Scientist: The target is a BAG domain-containing protein from flowering plants, and the site is awkward. Its helices offer a greasy strip, Met, Leu, Ile and Val, hemmed in by charge: Arg and Lys on one side, Asp and Glu on others. A binder has to cover the grease without stranding the charges. The binder is a nanobody, numbered sequentially along the chain as shown.

Target: MRKNSRIQSAHRAISSVTMEVDKLAEQVSAIEKSISSGIKVPEVQITTLIEMLMRQALKLDSISAEGDATSLKNLQGKRVQKCVETLDVLKISNAKVKPVIVTTKWETFDPPRALAQWEIFD

Starting nanobody: EVQLQASGGGFVQPGGSLRLSCAASGSTSNIYAIGWFRQAPGKEREFVSAIEWRGGGISYYADSVKGRFTISRDNSKNTVYLQMNSLRAEDTATYYCAPRHLWYRSSSFDYWGQGTQVTVSS

The predicted pose of the binder on its target:
């Protein structure tokens, strides 16, 4: 493989990772907004997203880059790490999201009225 | 608090084969992958190969070793292997195995232990 072809192949591989990281980062942002709005997400959604991000990190690790491709690779590596760190923090915040009790004063329910300090049933 | 022990290095002629082992002890709960890196005198450490520690066990290779090296794991022994075939003088290096953690690193593996020397004599 000629040197120019190797550089172009590395750029293409990094571009593919970049596109996937962009998609995953959007999902991280959506989870962050949901939790900050008081909406609990399934923990498996967070852990699955971490695994998908770490797979991109391993793909990046395997790409041999030189020249300008090195800085592009390092940038995406930092993005993946930041996303994973954010998700680790969000796991903690998500665990603290309290269930929303939906009760109206004009509609009477037999279900419990005092579950404010822990998760309510759905 | 995982400990990794690399072994299996040696002296081999060009075209020969060696099998490296990386035995894991301690807690593996925070490890996503185990990888191999190498460093020749006067050169920077470089990625060689990695395998996912959990899930389907996807393997990753540097371009320079694709088709010649095979990474594998044996769950019953908590061990990762690197089968190195068609060895060349440029494969001469100290080989290290390292865990890939989720949140302590930017996008790099942590190196553990002394490594194992591989020498390919031309």
């Amino acid at each position: 493989m000629r040197k120019n072809s190797r550089i172009q192949s590395a750029h293409r591989a990094i571009s593919s990772v970049t596109m996937e990281v962009d998609k995953l980062a959007e999902q991280v942002s959506a989870i962050e907004k949901s939790i900050s709005s008081g909406i609990k997400v399934p923990e498996v959604q967070i852990t699955t997203l971490i695994e998908m991000l770490m797979r991109q990190a391993l793909k990046l690790d395997s790409i041999s880059a030189e020249g300008d491709a090195t800085s592009l690779k390092n940038l995406q590596g930092k993005r993946v790490q930041k996303c994973v760190e954010t998700l680790d923090v969000l796991k903690i915040s998500n665990a603290k999201v309290k269930p929303v009790i939906v009760t109206t004063k004009w509609e009477t329910f037999d279900p419990p009225r005092a579950l404010a300090q822990w998760e309510i049933f759905d | 608090e995982v400990q990794l022990q690399a072994s299996g290095g040696g002296f081999v002629q060009p075209g020969g084969s060696l099998r490296l082992s990386c035995a894991a002890s301690g807690s593996t709960s925070n490890i996503y992958a185990i990888g191999w890196f190498r460093q020749a005198p006067g050169k920077e450490r470089e990625f060689v190969s990695a395998i996912e520690w959990r899930g389907g066990g996807i393997s990753y290779y540097a371009d320079s070793v694709k088709g010649r090296f095979t990474i594998s794991r044996d769950n019953s022994k908590n061990t990762v292997y690197l089968q190195m075939n068609s060895l060349r003088a440029e494969d001469t290096a100290t080989y290290y195995c390292a865990p890939r953690h989720l949140w302590y690193r930017s996008s790099s593996f942590d190196y553990w232990g002394q490594g194992t020397q591989v020498t390919v004599s031309s």

Colleague: Structures and outcomes alike are computed here: each answer is a modelled shift in binding, not something measured at the bench. In the starting model, the nanobody's Tyr32, Ala33, Tyr60 and Arg100 lie against the target's greasy Met54 and Leu58. Glu52 forms a salt bridge with the target's Arg55, and Arg100 forms another with its Asp61. Phe47 and Phe109 also rest on Asp61. That is the first working design.

Scientist: Tell me what tyrosine 32 to serine, in CDR1, does to affinity for the target.

Colleague: Lowers it, and by a lot, in the predictions. Tyr32 covers the target's Met54 and Leu58; with Ser32 the model finds no placement it trusts. Probably serine is too small and polar to replace an aromatic ring over greasy side chains. The working design stays as it is.

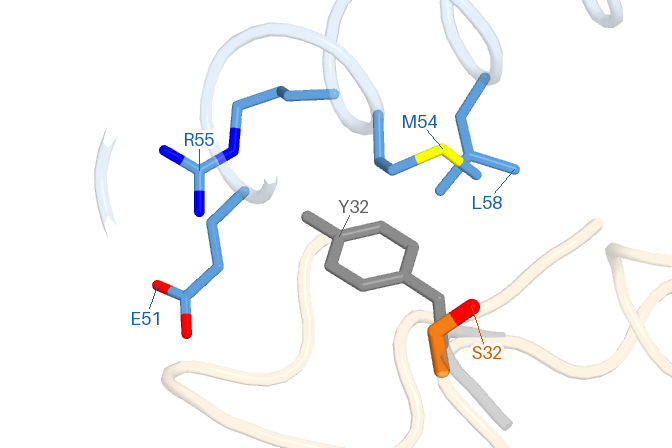
Tyrosine 32 to serine laid onto the earlier design's pose, with the old side chain gray, the new one orange and the target's Glu51, Met54, Arg55 and Leu58 blue. These views use one predicted model apiece and draw its polar contacts as dashes; the description keeps to bonds found in a majority of the models.

Scientist: Should isoleucine 58 to tryptophan, in CDR2, together with leucine 102 to valine, in CDR3, go into the affinity-maturation round?

Colleague: Optional; predicted binding seems unaffected. Trp58 rests on the target's Arg55 just as Ile58 does. Leu102 only grazes Met54 and Val84, while Val102 sits more firmly on Met54. These are greasy-for-greasy swaps, which may be why little changes, though the pair can't show whether two small effects cancel. The working design is kept.

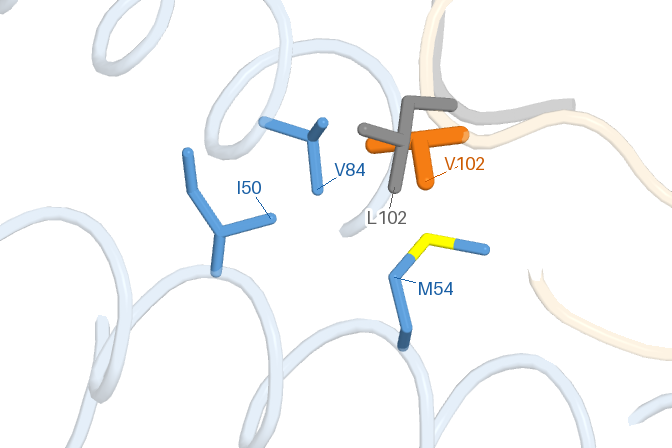
Leucine 102 to valine, shown with the target's Ile50, Met54 and Val84.

Scientist: I'm planning to introduce glutamate 52 to tryptophan, in CDR2, and arginine 100 to glutamine, in CDR3. What happens to binding?

Colleague: Binding is predicted to fall steeply. Glu52 pairs with the target's Arg55, and Arg100 pairs with Asp61 while lying on Met54. Neither replacement carries a charge, so both salt bridges become impossible, and the model can't place either new side chain reliably. Losing both charges is a likely cause, but the pair doesn't say which loss matters more. The working design stands.

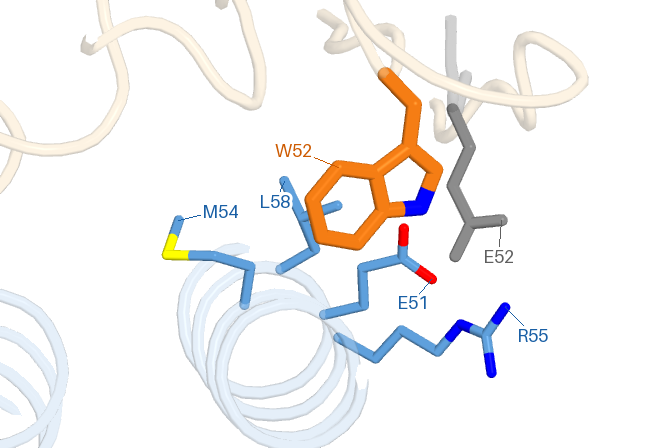
Glutamate 52 to tryptophan, shown with the target's Glu51, Met54, Arg55 and Leu58.

Scientist: Is serine 29 to aspartate, in CDR1, combined with arginine 100 to tyrosine, in CDR3, expected to be affinity-enhancing or affinity-reducing?

Colleague: Expected to be enhancing, by a large margin. Residue 29 has no lasting contact with the target before or after. At 100, the arginine's salt bridge to Asp61 gives way to a hydrogen bond to the same residue, and Tyr100 spreads over Met54, Leu58 and Asp61. An aromatic ring with a polar hydroxyl plausibly suits a spot that is part grease, part acid. Still, the mutations arrive together, so neither gets sole credit yet. Both go into the working design.

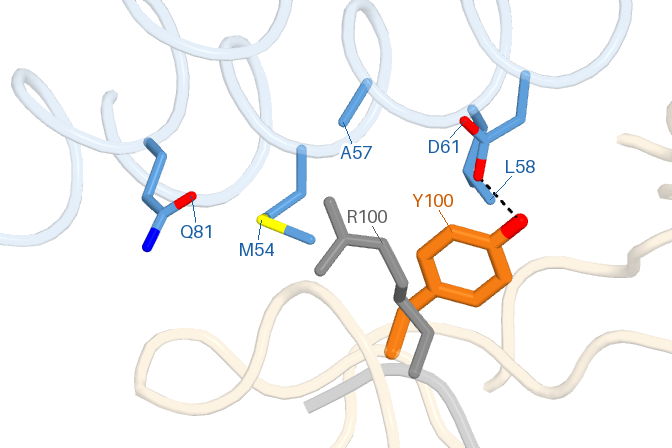
Arginine 100 to tyrosine, shown with the target's Met54, Ala57, Leu58, Asp61 and Gln81.

Scientist: Tell me what alanine 50 to phenylalanine, in CDR2, does to affinity for the target.

Colleague: Lowers it, with a large predicted loss. Ala50 just grazes the target's Leu58. Phe50 might look like a way to gain greasy contact, yet the model no longer settles on a dependable pose. My inference is that the ring is too bulky for this place. The working design remains the one with Asp29 and Tyr100.

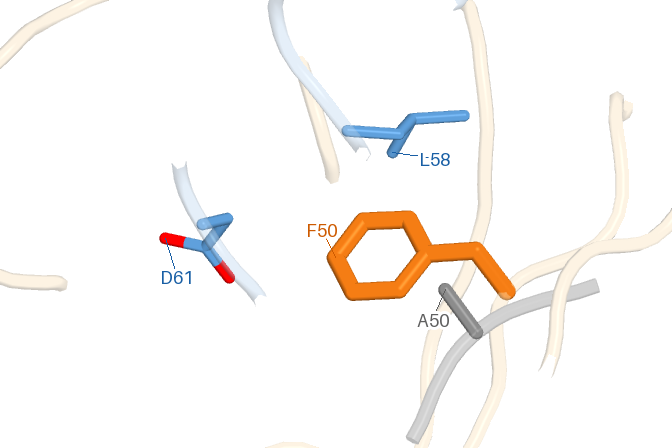
Alanine 50 to phenylalanine, shown with the target's Leu58 and Asp61.

Scientist: Should alanine 33 to leucine, in CDR1, along with arginine 105 to tyrosine, in CDR3, go into the affinity-maturation round?

Colleague: No; the pair seems to undermine binding badly, as modelled. Ala33 sits on the target's Leu58, and Arg105 lightly touches Gln81. Neither Leu33 nor Tyr105 gets a trustworthy placement. Extra bulk at 33 could be to blame, but the two mutations aren't separated. The working design is unchanged.

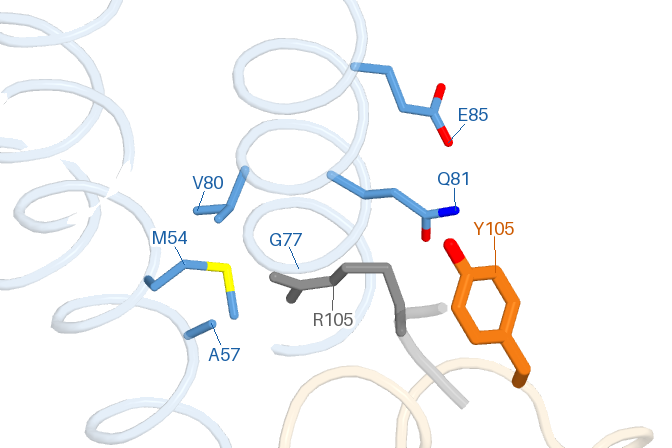
Arginine 105 to tyrosine laid onto the earlier design's pose, with the target's Met54, Ala57, Gly77, Val80, Gln81 and Glu85.

Scientist: I'm planning to introduce arginine 54 to lysine, in CDR2, and tyrosine 100 to serine, in CDR3. What happens to binding?

Colleague: Binding is predicted to drop heavily. Arg54 offers only a light touch on the target's Glu51, and Lys54 loses it. Tyr100 loses far more: its cover over Leu58 and Asp61 and its hydrogen bond go, leaving Ser100 brushing Met54. The nanobody shifts, and Trp103 moves onto Met54 and Leu58, without rescuing the prediction. Serine has no ring to fill the space, which likely hurts, though the lysine's share is unknown. The working design holds.

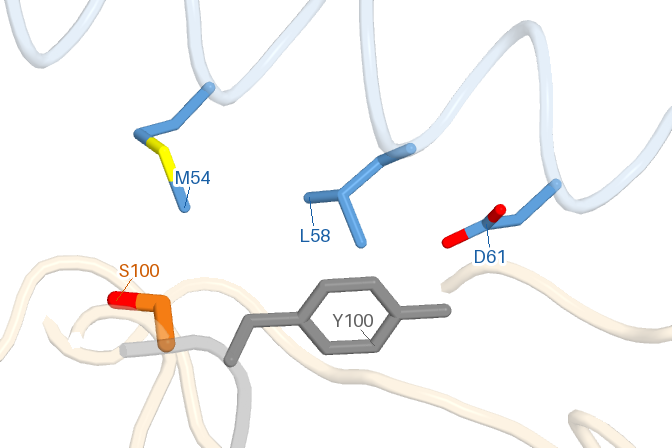
Tyrosine 100 to serine, shown with the target's Met54, Leu58 and Asp61.

Scientist: Is glutamate 52 to threonine, on its own this time, expected to be affinity-enhancing or affinity-reducing?

Colleague: Expected to be reducing, clearly though not drastically. Glu52 holds a salt bridge with the target's Arg55. Thr52 has no charge to offer and merely skims Leu58. Leaving Arg55 without its acidic partner is the likely cost. Glu52 stays in the working design.

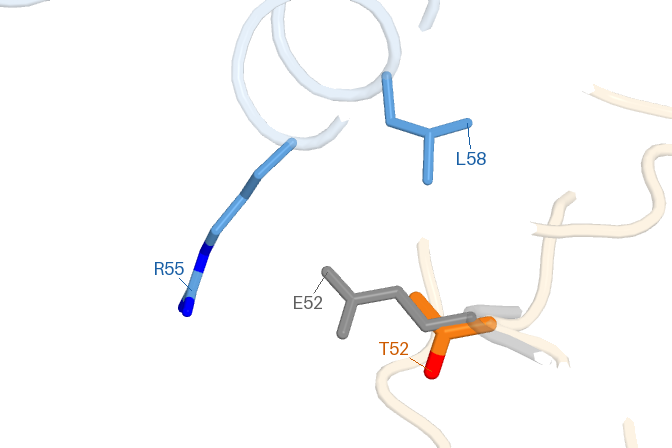
Glutamate 52 to threonine, shown with the target's Arg55 and Leu58.

Scientist: Tell me what alanine 33 to asparagine, in CDR1, plus alanine 50 to leucine, in CDR2, does to affinity for the target.

Colleague: Lowers it, a plain loss by prediction. Asn33 gives up Ala33's contact with the target's Leu58, while Leu50 gains a firmer one there. The pose also moves: Tyr32 comes away from Glu51 and Met54, and Tyr60 from Lys59. Swapping a greasy contact for a polar side chain at 33 may contribute, but the variant can't divide the blame. The working design is retained.

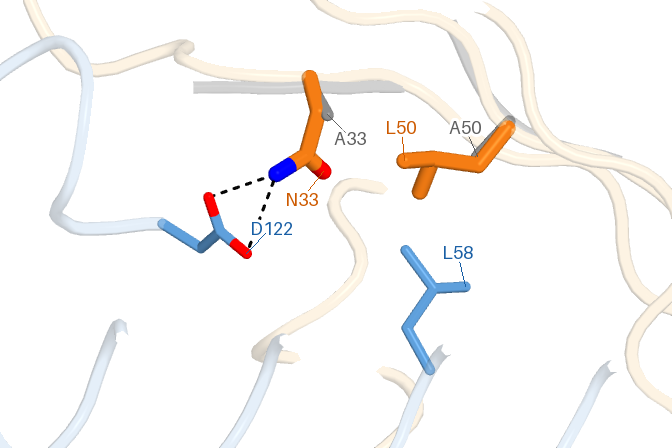
Alanine 33 to asparagine and alanine 50 to leucine, with the old binder laid onto the new pose and the target's Leu58 and Asp122 drawn.

Scientist: Should alanine 33 to serine, in CDR1, with isoleucine 58 to threonine, in CDR2, go into the affinity-maturation round?

Colleague: No; it seems to undermine binding in the model, by a plain margin. Ser33 keeps only a slight touch on the target's Leu58, and Thr58 loses Ile58's contact with Arg55. As the pose shifts, Phe47 leaves Ser62 and Tyr100 leaves Asp61. New polar contacts, including one from Lys66 to the backbone of Ser62, don't make up for it. Both swaps trade greasy surface for polar, a plausible joint cause. The working design stays put.

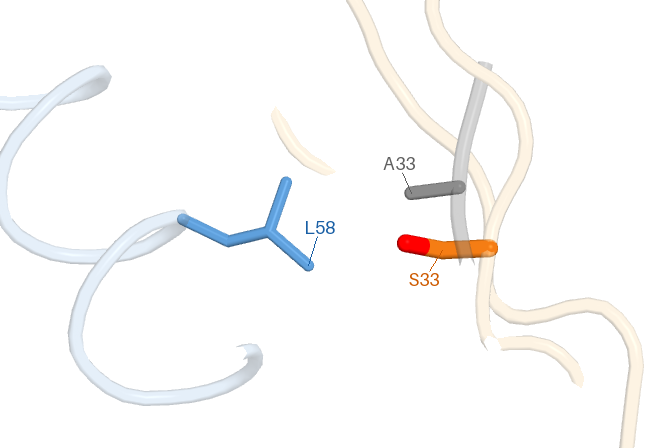
Alanine 33 to serine, shown with the target's Leu58.

Scientist: I'm planning to introduce tyrosine 100 to arginine, keeping Asp29. What happens to binding?

Colleague: Binding is predicted to decrease sharply. Arg100 still lies on the target's Met54 and Leu58 and regains the salt bridge with Asp61, so the contact list looks respectable. What's missing is the aromatic ring resting against Asp61, and that ring is my best guess at the difference. With Asp29 held constant, this isolates position 100: tyrosine there accounts for a large share of the earlier gain. Tyr100 remains in the working design.

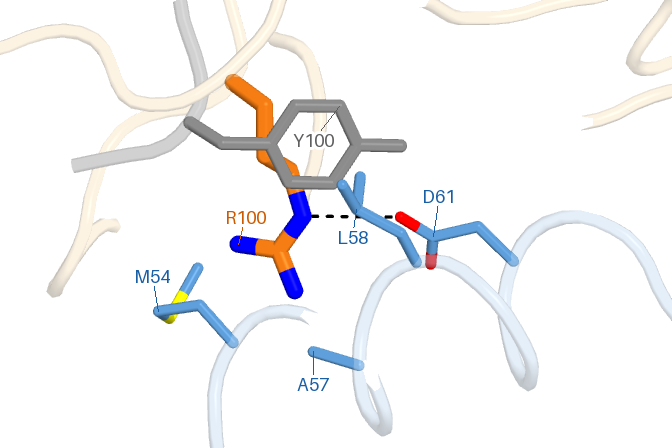
Tyrosine 100 to arginine, shown with the target's Met54, Ala57, Leu58 and Asp61.

Scientist: Is tryptophan 103 to tyrosine, in CDR3, expected to be affinity-enhancing or affinity-reducing?

Colleague: Expected to be enhancing, by a plain margin. Trp103 has no lasting contact with the target, and Tyr103 only brushes Ile50, Val84 and Asp88. Nearby, Phe47 and Ala50 settle on Leu58 and Tyr104 reaches Val84, while Ala33 lets go of Leu58. The smaller ring may let its neighbors sit better, but these contacts don't fully explain the gain. Tyr103 joins Asp29 and Tyr100 in the working design.

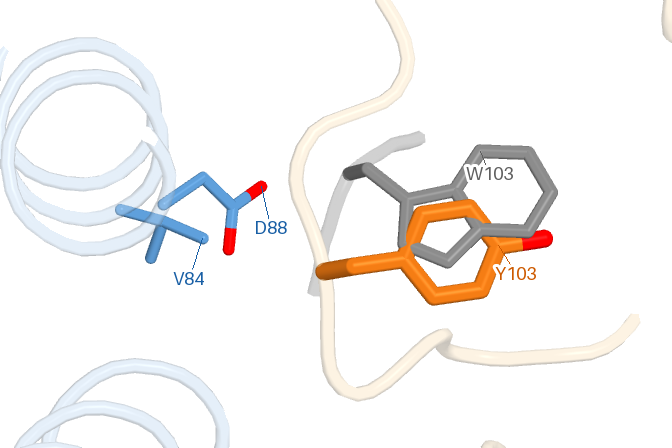
Tryptophan 103 to tyrosine, with the old binder laid onto the new pose and the target's Val84 and Asp88 drawn.

Scientist: Tell me what glutamate 52 to phenylalanine, in CDR2, does to affinity for the target.

Colleague: Lowers it, and the predicted loss is large. Phe52 covers more of the target than Glu52 does, lying over Glu51, Met54, Arg55 and Leu58. But the salt bridge with Arg55 is gone, and in the shifted pose Tyr32 drops its own hydrogen bond to Arg55. More greasy contact apparently doesn't pay for a charge left without its partner. The working design keeps Glu52.

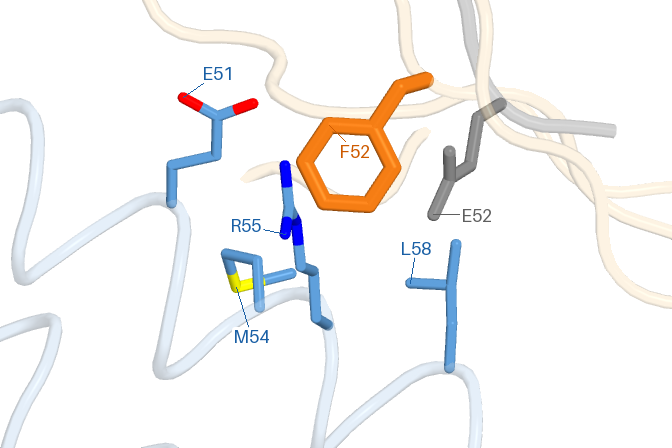
Glutamate 52 to phenylalanine, shown with the target's Glu51, Met54, Arg55 and Leu58.

Scientist: Should glutamate 52 to phenylalanine, now paired with serine 108 to glycine in CDR3, go into the affinity-maturation round?

Colleague: No; it seems to undermine binding severely, as computed. Residue 108 has no steady contact with the target as serine or glycine. Phe52 again spreads over the same four target residues, and the contacts from Glu52 and Tyr32 to Arg55 are again lost. Phenylalanine 52 alone already brings a large loss, so the missing charge remains the likeliest reason, and Gly108 offers no visible rescue. The working design is untouched.

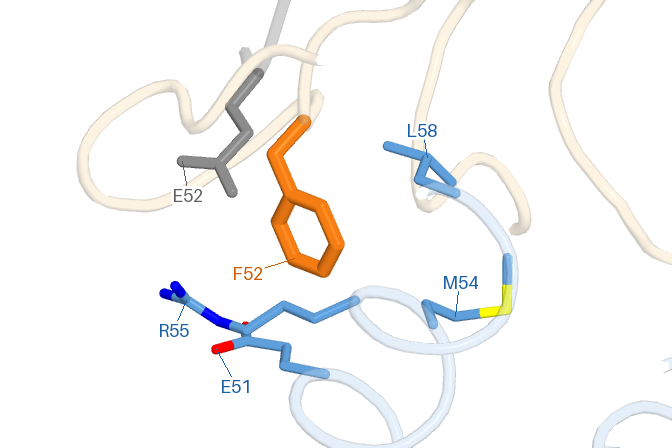
Glutamate 52 to phenylalanine in the variant that also carries glycine 108, shown with the target's Glu51, Met54, Arg55 and Leu58.

Scientist: I'm planning to introduce tyrosine 100 to leucine. What happens to binding?

Colleague: Binding is predicted to decrease, again by a lot. Leu100 keeps the greasy contact with the target's Met54 and Leu58 but loses both the packing and the hydrogen bond at Asp61. The pose shifts so that Tyr104 bonds to Asp61 and Arg105 pairs with Asp88, yet the prediction doesn't recover. Leucine can't offer a polar group to Asp61, a likely weakness. Tyr100 stays in the working design.

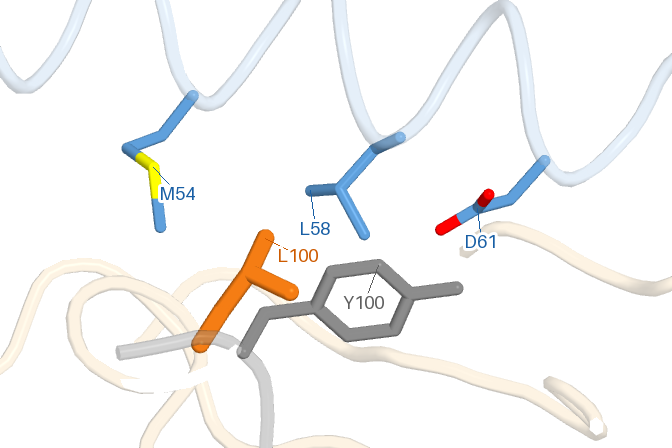
Tyrosine 100 to leucine, shown with the target's Met54, Leu58 and Asp61.

Scientist: Is alanine 50 to glycine, in CDR2, expected to be affinity-enhancing or affinity-reducing?

Colleague: Expected to be neither. Ala50's contact with the target's Leu58 shrinks to a light touch. Tyr32 moves off Arg55 and onto Thr47 and Ile50, while Asn30 picks up a hydrogen bond to Lys91. Gains and losses may roughly offset, and one methyl group is little to lose. With no predicted advantage, the working design keeps Ala50.

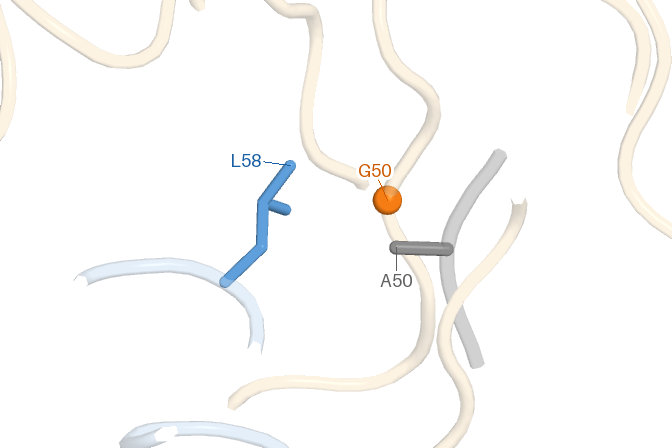
Alanine 50 to glycine, shown with the target's Leu58.

Scientist: Tell me what tyrosine 104 to histidine, in CDR3, does to affinity for the target.

Colleague: Leaves it unchanged, as far as the model can tell. Both side chains lie against the target's Gln81, Val84 and Glu85, and the hydrogen bond to Asp88 comes from the nanobody's backbone, so it survives the swap. Histidine is also a flat aromatic, which probably lets it stand in. The working design keeps Tyr104.

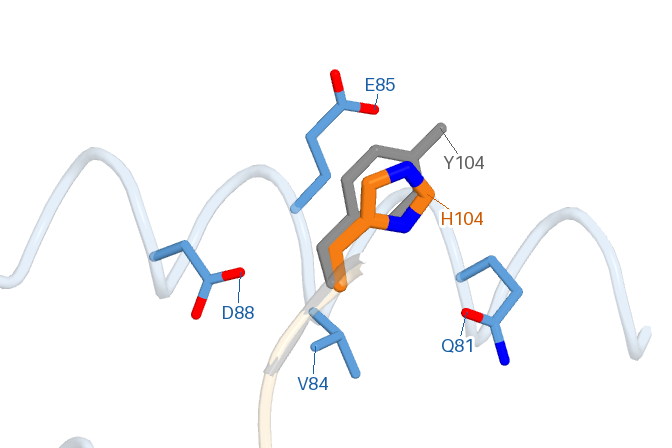
Tyrosine 104 to histidine, shown with the target's Gln81, Val84, Glu85 and Asp88.

Scientist: Should tyrosine 32 to glutamine, in CDR1, go into the affinity-maturation round?

Colleague: No; it seems to undermine binding, with a large predicted loss. Tyr32 spans the target's Glu51, Met54, Arg55 and Leu58 and hydrogen-bonds to Arg55. Gln32 reaches only Glu51, including a hydrogen bond to its backbone. Phe47, Ala50 and Tyr100 each lose a contact as well. Glutamine is polar but has no ring to cover the grease, which probably matters most. The working design stays as it is.

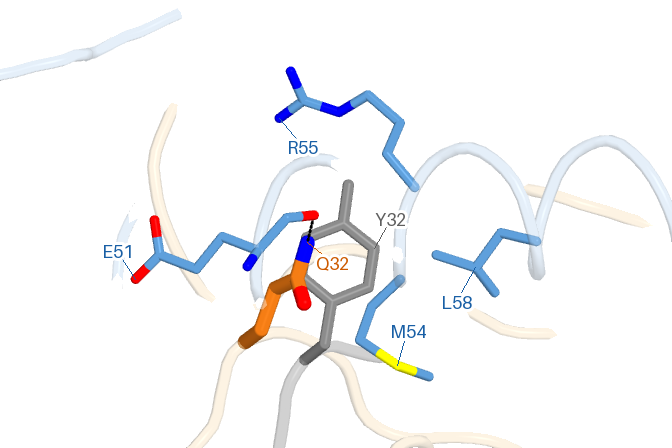
Tyrosine 32 to glutamine, shown with the target's Glu51, Met54, Arg55 and Leu58.

Scientist: So which design comes out on top overall?

Colleague: The one carrying serine 29 to aspartate, arginine 100 to tyrosine and tryptophan 103 to tyrosine. It is predicted to bind far better than the starting nanobody, with a confidently modelled interface. Whether it truly binds is unknown.

Final design: EVQLQASGGGFVQPGGSLRLSCAASGSTDNIYAIGWFRQAPGKEREFVSAIEWRGGGISYYADSVKGRFTISRDNSKNTVYLQMNSLRAEDTATYYCAPYHLYYRSSSFDYWGQGTQVTVSS

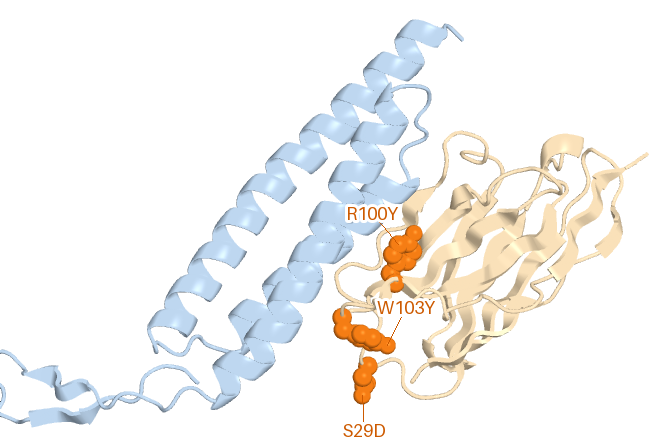
The whole final complex, with the target pale blue, the nanobody pale orange and the side chains that differ from the start as orange spheres.

Scientist: What, then, does this target want from a binder?

Colleague: The predictions favor three anchors. Position 32 wants tyrosine, a ring over Met54 and Leu58 that can also bond to Arg55; serine and glutamine both fare far worse. Position 52 wants glutamate's negative charge for Arg55. Threonine costs something, and phenylalanine costs more despite its wider contact. Position 100 wants tyrosine, which covers Met54 and Leu58 and also satisfies Asp61. Arginine and leucine each manage part of that job and fall well short.

Around the anchors, position 50 favors a small side chain: glycine matches alanine, while phenylalanine is strongly disfavored. Position 104 accepts tyrosine or histidine. Tyrosine beats tryptophan at 103, for reasons the contacts only partly show.

Some lessons stay tentative. Replacing Ala33 with leucine, asparagine or serine always coincides with a loss, but always alongside another mutation. Keeping a greasy residue at 58 looks sensible on similarly mixed evidence. Asp29 is never tested alone, and Phe47 and Tyr60 touch the target but are never changed.

What to avoid is trading a matched charge for grease at Arg55, putting small or purely greasy side chains where a tyrosine does two jobs, and forcing bulk in at position 50. A longer contact list is no guarantee of a better predicted binder.